Designing an antibody Fv against a DUF1844 protein

The target is a DUF1844 domain-containing protein from Bdellovibrionales, possibly just one domain of it. The antibody meets it on a mostly helical surface that includes the C-terminal end.

Target sequence: MDNQSLPANLSTLIMSLASSATVSMGISPHPETEKTEVNKKMAEFNIDLLLTIKEKTTNNLTQEESKLLDTVISQLQTQFIQI

Starting design: VH: QVQLVQSGAEVKKPGSSVKVSCKASGGSFTRSVFGWVRQAPGQGLEWVGSVTPINGHTNYARKFQGRVTITADKSSNIAYMELTSLRFEDTAVYYCARGDGEEDDGFLFGTAYAFDVWGQGTTVTVSS VL: QSALTQPPSASGSPGQSVTISCTGTYNPYYMTNNFSWYQQHAGKVPKLMIFEVDKRPSGVPDRFSGSKSGNTASLTVSGLQAEDEADYYCSSLVFREKVKVFGGGTKLTVL

Modelled complex:
């Protein structure tokens, strides 16, 4: 129910990509298989999508959106280099 | 309180190897990252590599790849750095340093490569 | 050559503010919040002063502050004191190479 109620905004997109990255890093179970496996290429791919969003939204984010995006990227990058 | 205590100074000949230990006390050894940072006389800080003890994963700076091995012994809470084929330019103080894997208020994971605890340093001198 | 560029020196008088810059040479859109700053007094071990661009560890005075604009991180020391005379190193993660790097260091002199 709540997932279907999520607003269609940039913060929701950022969190969706972050969730996909954490699944690919083996931190969270895959939503369809319910298995935890590391796929470094998919993790990097989702981080790269977030970096692309950062590049394409330069000077066009609210303070809240910019903080969320930078925090998510930073934490995913830190985790990625440990796997 | 977390402390890092390193092994003592070493004098080595070129072509030999050195293994420096770093005993951690306090804190969570397995949820930390242990980095090795060196400083040649009169020079700046240079990252050598790191280990994540929970899974044994390592990262090495490109210039040390093939000559360095960094390990962690979870049973003794000791991190090690071994550097082989020593050269005169490897003369430096070698620090171990810890990044805390437990995030305060971190959204996902945060600060493991922000080294908040440092060992006293181990002087390695490479001399004929 | 270092991927992070710092000025080799900076100076200020007691009570003034000094800002030390740290500029990455990578694509500016990919230099994120993985910046930290370390202080090192002569003959001493380094000390973490700032992490995640602008956060202070417990025990670091609030006259030390950090910021970032584009691919440049800045450390500002306000209310400069004699004991702030030290070397200062910025550091960042280089995501593509899965490594940590340090800048070349800035010697801060209190006049």
């Amino acid at each position: 129910m709540d997932n279907q109620s999520l607003p269609a905004n940039l913060s929701t997109l950022i969190m969706s990509l972050a969730s996909s990255a954490t699944v690919s890093m083996g931190i969270s179970p895959h939503p369809e298989t319910e298995k935890t496996e590391v796929n470094k290429k998919m993790a990097e791919f989702n981080i790269d999508l977030l970096l692309t969003i950062k590049e394409k939204t330069t000077n066009n984010l609210t303070q809240e959106e910019s903080k969320l995006l930078d925090t998510v990227i930073s934490q995913l990058q830190t985790q990625f280099i440990q796997i | 309180q977390v402390q890092l205590v390193q092994s003592g100074a070493e004098v080595k000949k070129p072509g030999s190897s050195v293994k420096v230990s770093c005993k951690a006390s306090g804190g969570s050894f397995t949820r930390s990252v242990f980095g090795w940072v060196r400083q040649a006389p009169g020079q700046g800080l240079e990252w050598v590599g790191s280990v994540t003890p929970i899974n044994g994963h390592t990262n090495y700076a490109r210039k040390f790849q093939g000559r360095v091995t960094i390990t962690a012994d979870k049973s003794s809470n000791i991190a090690y750095m071994e550097l082989t084929s020593l050269r005169f330019e490897d003369t430096a103080v070698y620090y171990c340093a810890r990044g805390d894997g437990e995030e305060d208020d971190g959204f996902l994971f945060g600060t493991a490569y922000a080294f908040d605890v440092w060992g006293q340093g181990t002087t390695v001198t490479v001399s004929s | 050559q270092s991927a992070l560029t710092q000025p080799p020196s900076a100076s200020g008088s007691p009570g003034q503010s000094v800002t030390i810059s740290c500029t990455g040479t990578y694509n500016p859109y990919y230099m994120t919040n993985n910046f930290s700053w370390y202080q090192q007094h002569a003959g001493k071990v380094p000390k973490l002063m700032i992490f995640e661009v602008d956060k202070r560890p417990s025990g670091v005075p609030d006259r030390f502050s950090g910021s970032k604009s584009g691919n440049t991180a800045s450390l500002t020391v306000s209310g400069l004191q004699a004991e702030d005379e030290a070397d200062y190193y910025c550091s960042s993660l280089v995501f593509r190479e899965k490594v940590k790097v340090f800048g070349g260091g800035t010697k801060l002199t209190v006049l």

All structures here, and all gains, losses and ties, are computed rather than measured. HC and LC mark the antibody's heavy and light chains, each numbered sequentially; residues without either label belong to the target. Each round is compared with the working design, the best so far.

1. Is LC Phe95 to Ser a gain-of-affinity replacement? No, predicted affinity falls sharply. In CDR-L3, the phenylalanine rests against Ile47, Leu51, Gln77 and Phe80, whereas the serine variant has no reliable pose. A small polar side chain probably cannot cover this largely hydrophobic patch.

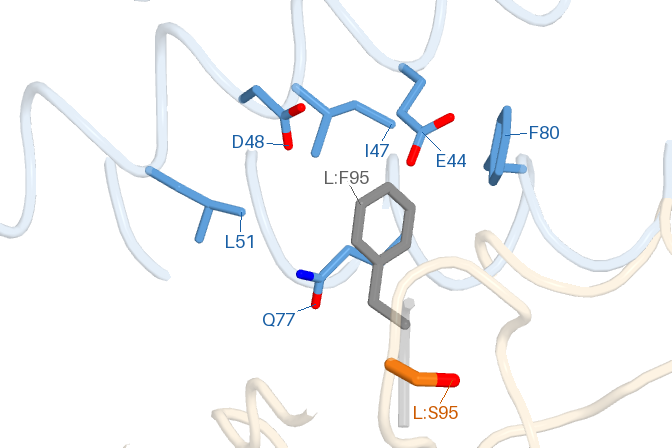
LC Phe95 to Ser, overlaid on the earlier pose near Ile47, Leu51 and Phe80, with the old side chain gray, the new one orange and target residues blue. Dashes in these pictures mark polar contacts in a single prediction; the description keeps to bonds found in a majority of the models.

2. Is the LC Asn33 to Lys variant a poorer binder than the working design? Yes, it is predicted to be poorer. This CDR-L1 asparagine only grazes Asp70. Lysine could in principle pair with that acid, but the variant cannot be placed with confidence, and so faint an original contact does not explain the loss.

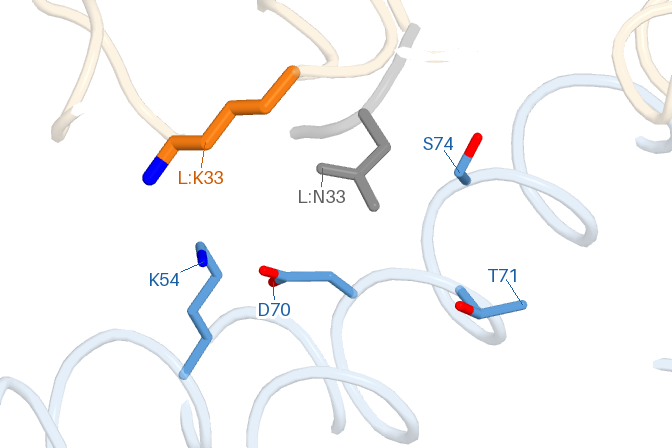
LC Asn33 to Lys, overlaid on the earlier pose near Lys54, Asp70 and Ser74.

3. Is the LC Asn34 to Arg variant a stronger binder? No, it is modelled as much weaker. The asparagine, also in CDR-L1, hydrogen-bonds to Ser74 and Thr78; with arginine, no dependable pose emerges. A long, charged side chain may fit badly where a short amide reaches both hydroxyls.

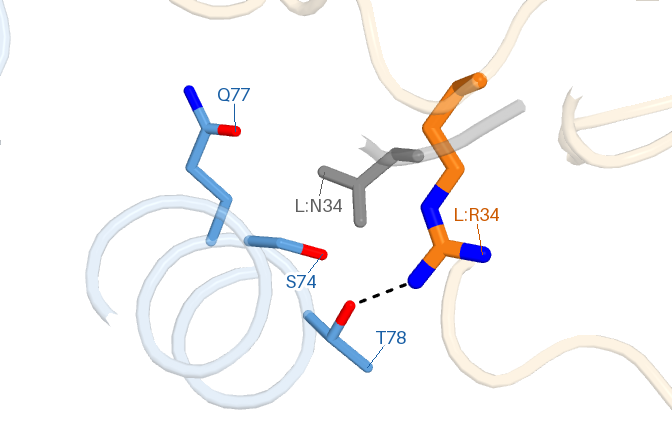
LC Asn34 to Arg, beside Ser74, Gln77 and Thr78.

4. Would HC Ala112 to Thr, together with LC Asn34 to Arg, hurt binding? Yes, the pair is predicted to hurt badly. The CDR-H3 alanine lightly brushes Thr78 and Gln82, and the variant's pose is again uncertain. Since the arginine is very damaging alone, we learn only that threonine does not rescue it.

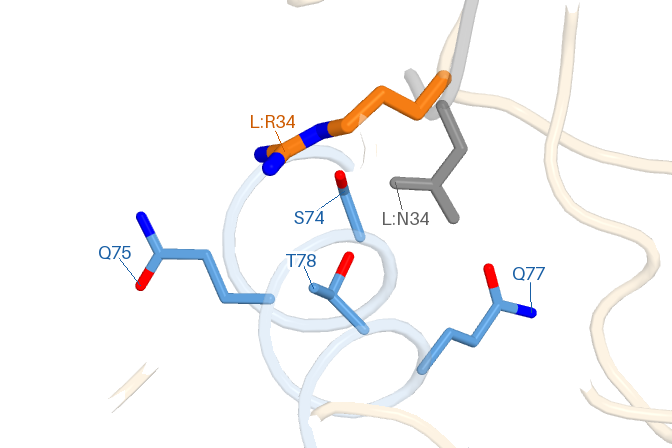
LC Asn34 to Arg, overlaid on the earlier pose near Ser74, Gln77 and Thr78.

5. Does HC Thr111 to Asn impair binding? No, predicted binding improves, and this becomes the working design. The CDR-H3 threonine has no lasting contact, and asparagine only skims Thr78. Elsewhere, HC Thr52 meets Gln82, HC Phe107 meets Leu68, and LC Asp54 forms a salt bridge with Lys67, while LC Asn34 lets go of Ser74 and LC Phe95 of Leu51. The benefit may be indirect, arising from how the loop settles.

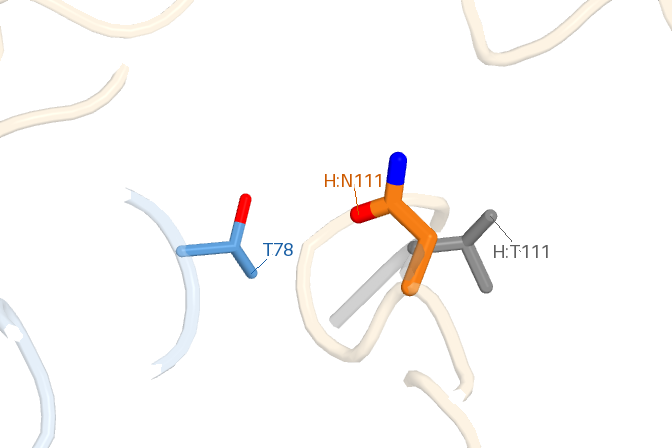
HC Thr111 to Asn, beside Thr78.

6. What happens to binding with LC Tyr29 to Arg? It is expected to go up, and the replacement is kept. In CDR-L1, tyrosine lies against Leu51. Arginine preserves that contact while adding salt bridges to Asp48 and Glu55 and a hydrogen bond to the target's Thr52. Its hydrocarbon stem and positive tip seem well matched to a leucine flanked by acids. Next door, LC Pro28 gains contacts with Lys54 and Gln77, though LC Phe95 loses Ile47.

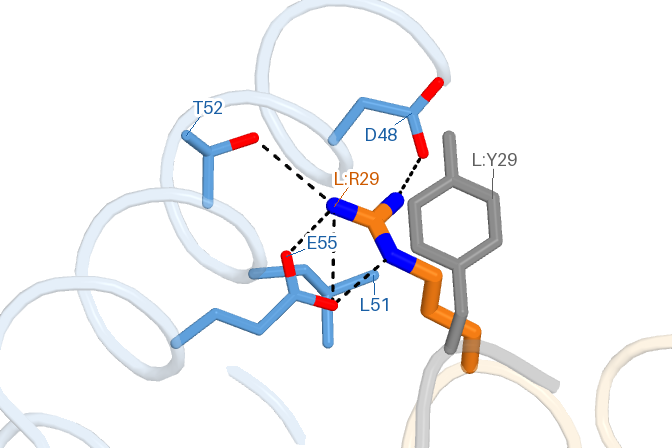
LC Tyr29 to Arg, among the target's Asp48, Leu51, Thr52 and Glu55.

7. Is HC His57 to Asn a gain-of-affinity replacement? No, computed affinity is about the same, so histidine stays. This CDR-H2 histidine hydrogen-bonds to the backbone of Ile81 and Ile83 and leans on Gln82 and Ile83. Asparagine keeps the packing and bonds to the backbone of Ile81 and Gln82, apparently an even trade.

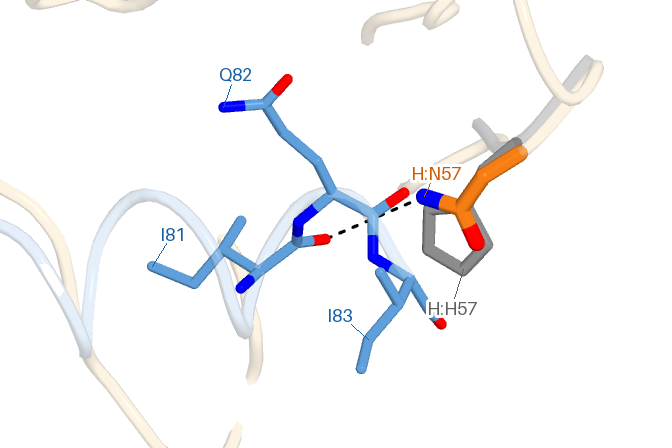
HC His57 to Asn, beside Ile81, Gln82 and Ile83.

8. Is the HC His57 to Thr variant a poorer binder? No, it is predicted to be roughly equivalent, and the working design stands. Threonine gives up Ile81 and Ile83 but touches Gln82 and hydrogen-bonds to its backbone. All three side chains tried here bond to the target's C-terminal backbone, which may matter more than their exact shape.

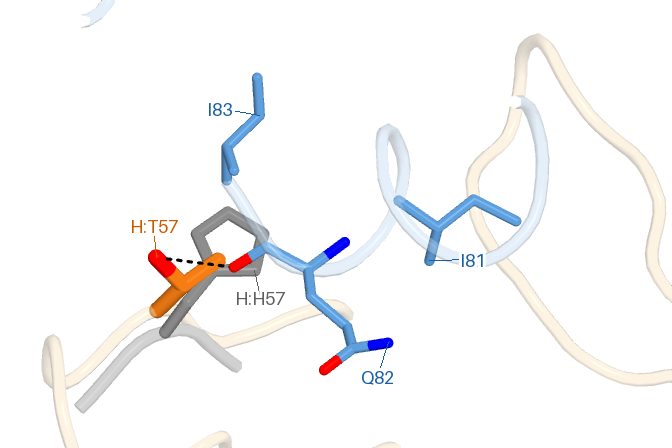
HC His57 to Thr, beside Ile81, Gln82 and Ile83.

9. Is the HC Thr52 to Arg variant a stronger binder? No, it is predicted to be far weaker. In the working design, this CDR-H2 threonine now only grazes Gln82. Arginine presses against it, but HC Val33 loses Gln82, and HC Asn55 and HC Asn59 lose their hydrogen bonds to the backbone of Gln82 and Ile81, respectively. The extra bulk probably displaces these useful neighbours.

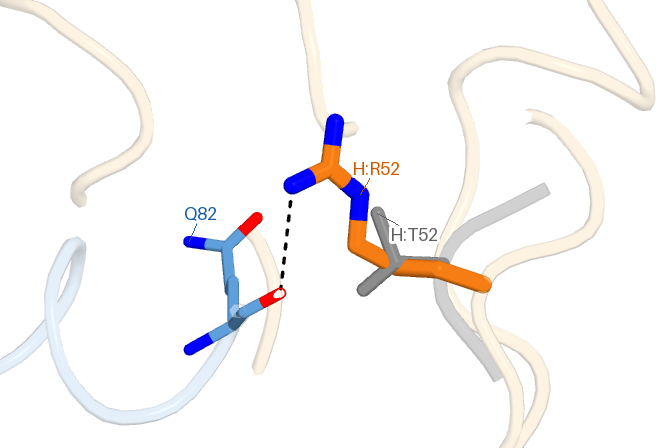
HC Thr52 to Arg, beside Gln82.

10. Would LC Leu93 to Phe hurt binding? Yes, it is expected to hurt, so leucine stays. In CDR-L3, leucine contacts Thr78 and Ile81, while phenylalanine reaches only Ile81. Despite gains by LC Lys98, both HC His57 and LC Phe95 lose their hold on Ile81, and HC Tyr113 loses Thr78. The rigid ring may crowd this shared space.

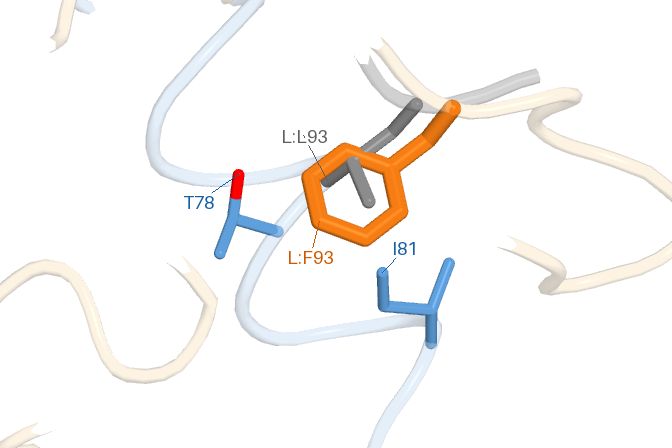
LC Leu93 to Phe, beside Thr78 and Ile81.

11. Do HC Asn59 to Tyr and HC Tyr113 to Met together impair binding? Yes, predicted binding is severely impaired. The CDR-H2 asparagine bonds to the backbone of Ile81, and the CDR-H3 tyrosine covers Thr78, Ile81 and Gln82. The variant has no trustworthy pose. Losing either the amide or the broad ring could be responsible, since neither replacement is tested alone.

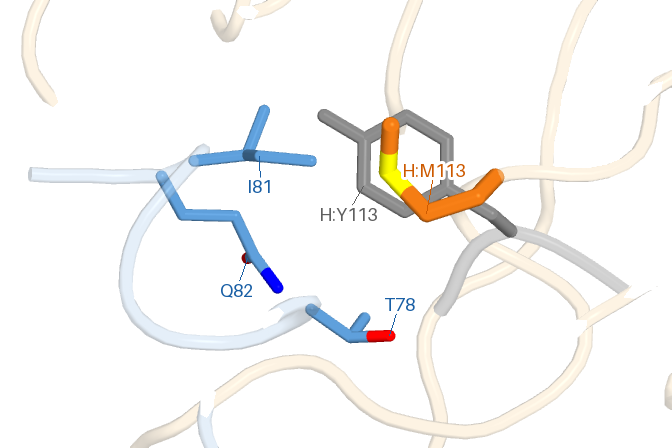
HC Tyr113 to Met, near Thr78, Ile81 and Gln82.

12. What happens to binding with HC Leu108 to Gly? It goes down in the prediction, and leucine is retained. This CDR-H3 leucine sits against Val72 and Leu76, and its backbone bonds to Gln75. Glycine holds no stable contact. HC Phe107 also loses Leu68 and Thr71, and HC Phe109 its backbone bond to Gln75. Glycine removes hydrophobic surface and probably loosens the loop too.

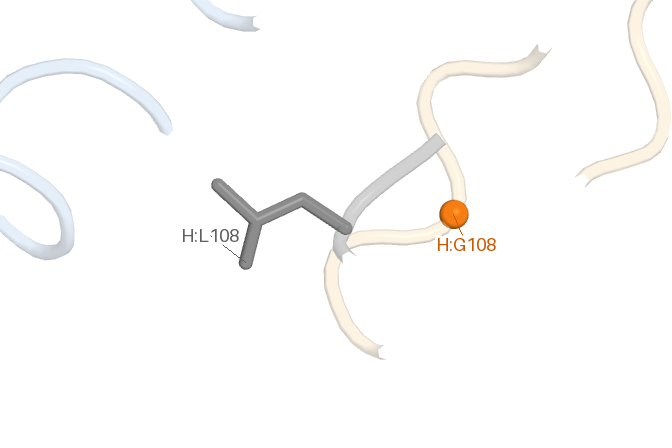
HC Leu108 to Gly, with the old binder overlaid on the new pose and no target residue near enough to draw.

13. Is HC Thr52 to Leu a gain-of-affinity replacement? No, it lowers predicted affinity, so threonine stays. Like arginine, leucine makes fuller contact with Gln82 while HC Val33 and HC Asn55 lose theirs. Because an uncharged side chain also does harm, size looks like the shared problem.

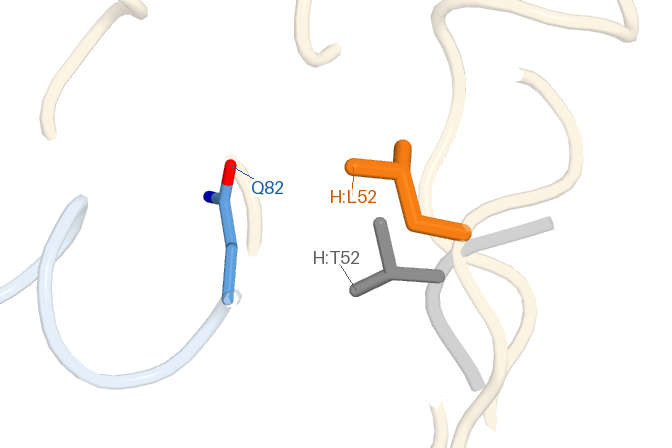
HC Thr52 to Leu, beside Gln82.

14. Is the variant with HC Phe109 to His and LC Arg29 to Trp a poorer binder? Yes, it is computed to be poorer, and neither is kept. The CDR-H3 phenylalanine spans Thr22, Ile27, Gln75, Leu76 and Gln79, whereas histidine just brushes Thr78. Tryptophan lies against the target's Leu51, Thr52 and Glu55 but cannot form arginine's salt bridges. The pose also moves. Lost packing and lost charge pairing are both plausible causes, and this round cannot separate them.

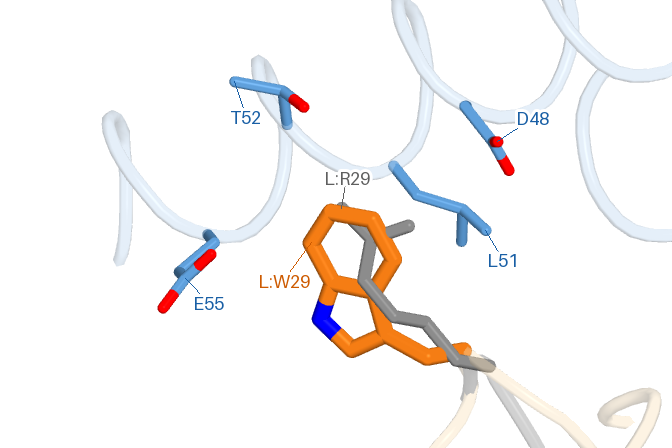
LC Arg29 to Trp, among the target's Asp48, Leu51, Thr52 and Glu55.

15. Is the variant with HC Asp104 to Leu and LC Phe95 to Trp a stronger binder? Yes, it is predicted to be stronger, and both are carried forward. HC position 104, in CDR-H3, has no persistent contact before or after. Tryptophan keeps phenylalanine's contacts with Gln77, Phe80 and Ile81 and extends to Glu44 and Ile47. The binder repositions, bringing HC Phe107 onto Ile27, Gln82 and Ile83, while HC Val33 and HC Asn55 release Gln82. Wider aromatic coverage is a plausible explanation, but the leucine could act through loop shape, so neither earns sole credit.

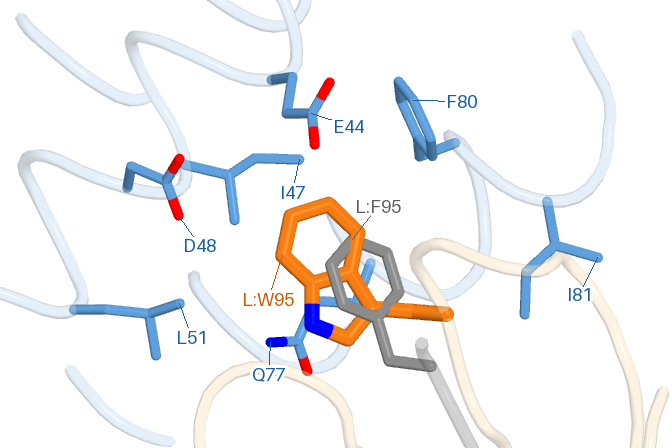
LC Phe95 to Trp, among Glu44, Ile47, Gln77, Phe80 and Ile81.

The best design overall comes from round 15 and combines HC Asp104 to Leu, HC Thr111 to Asn, LC Tyr29 to Arg and LC Phe95 to Trp. It is predicted to bind far better than the start, with moderate confidence in the modelled interface.

Final design: VH: QVQLVQSGAEVKKPGSSVKVSCKASGGSFTRSVFGWVRQAPGQGLEWVGSVTPINGHTNYARKFQGRVTITADKSSNIAYMELTSLRFEDTAVYYCARGDGEELDGFLFGNAYAFDVWGQGTTVTVSS VL: QSALTQPPSASGSPGQSVTISCTGTYNPRYMTNNFSWYQQHAGKVPKLMIFEVDKRPSGVPDRFSGSKSGNTASLTVSGLQAEDEADYYCSSLVWREKVKVFGGGTKLTVL

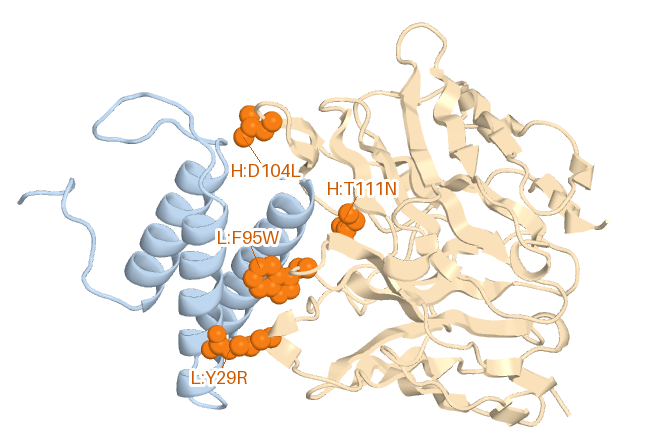
The whole final complex, with the target pale blue, the binder pale orange and side chains that differ from the start as orange spheres.

What does this target want from a binder? The predictions favor a large aromatic at LC 95 over Ile47, Phe80 and Ile81, and arginine at LC 29 between Asp48 and Glu55. LC Arg96, never varied, also pairs with Glu44 and Asp48. In CDR-H3, they favor asparagine over threonine at HC 111 and leucine over glycine at HC 108, while the rings of HC Phe107, HC Phe109 and HC Tyr113 pack along the C-terminal stretch. That stretch's backbone takes hydrogen bonds from HC Asn59 and from HC 57, where histidine, asparagine and threonine serve about equally.

The predictions disfavor serine at LC 95, long cationic side chains at LC 33 and LC 34, a ring in place of LC Leu93, and bulk at HC 52. Around Ile81 and Gln82 especially, a larger side chain can cost its neighbours more than it adds.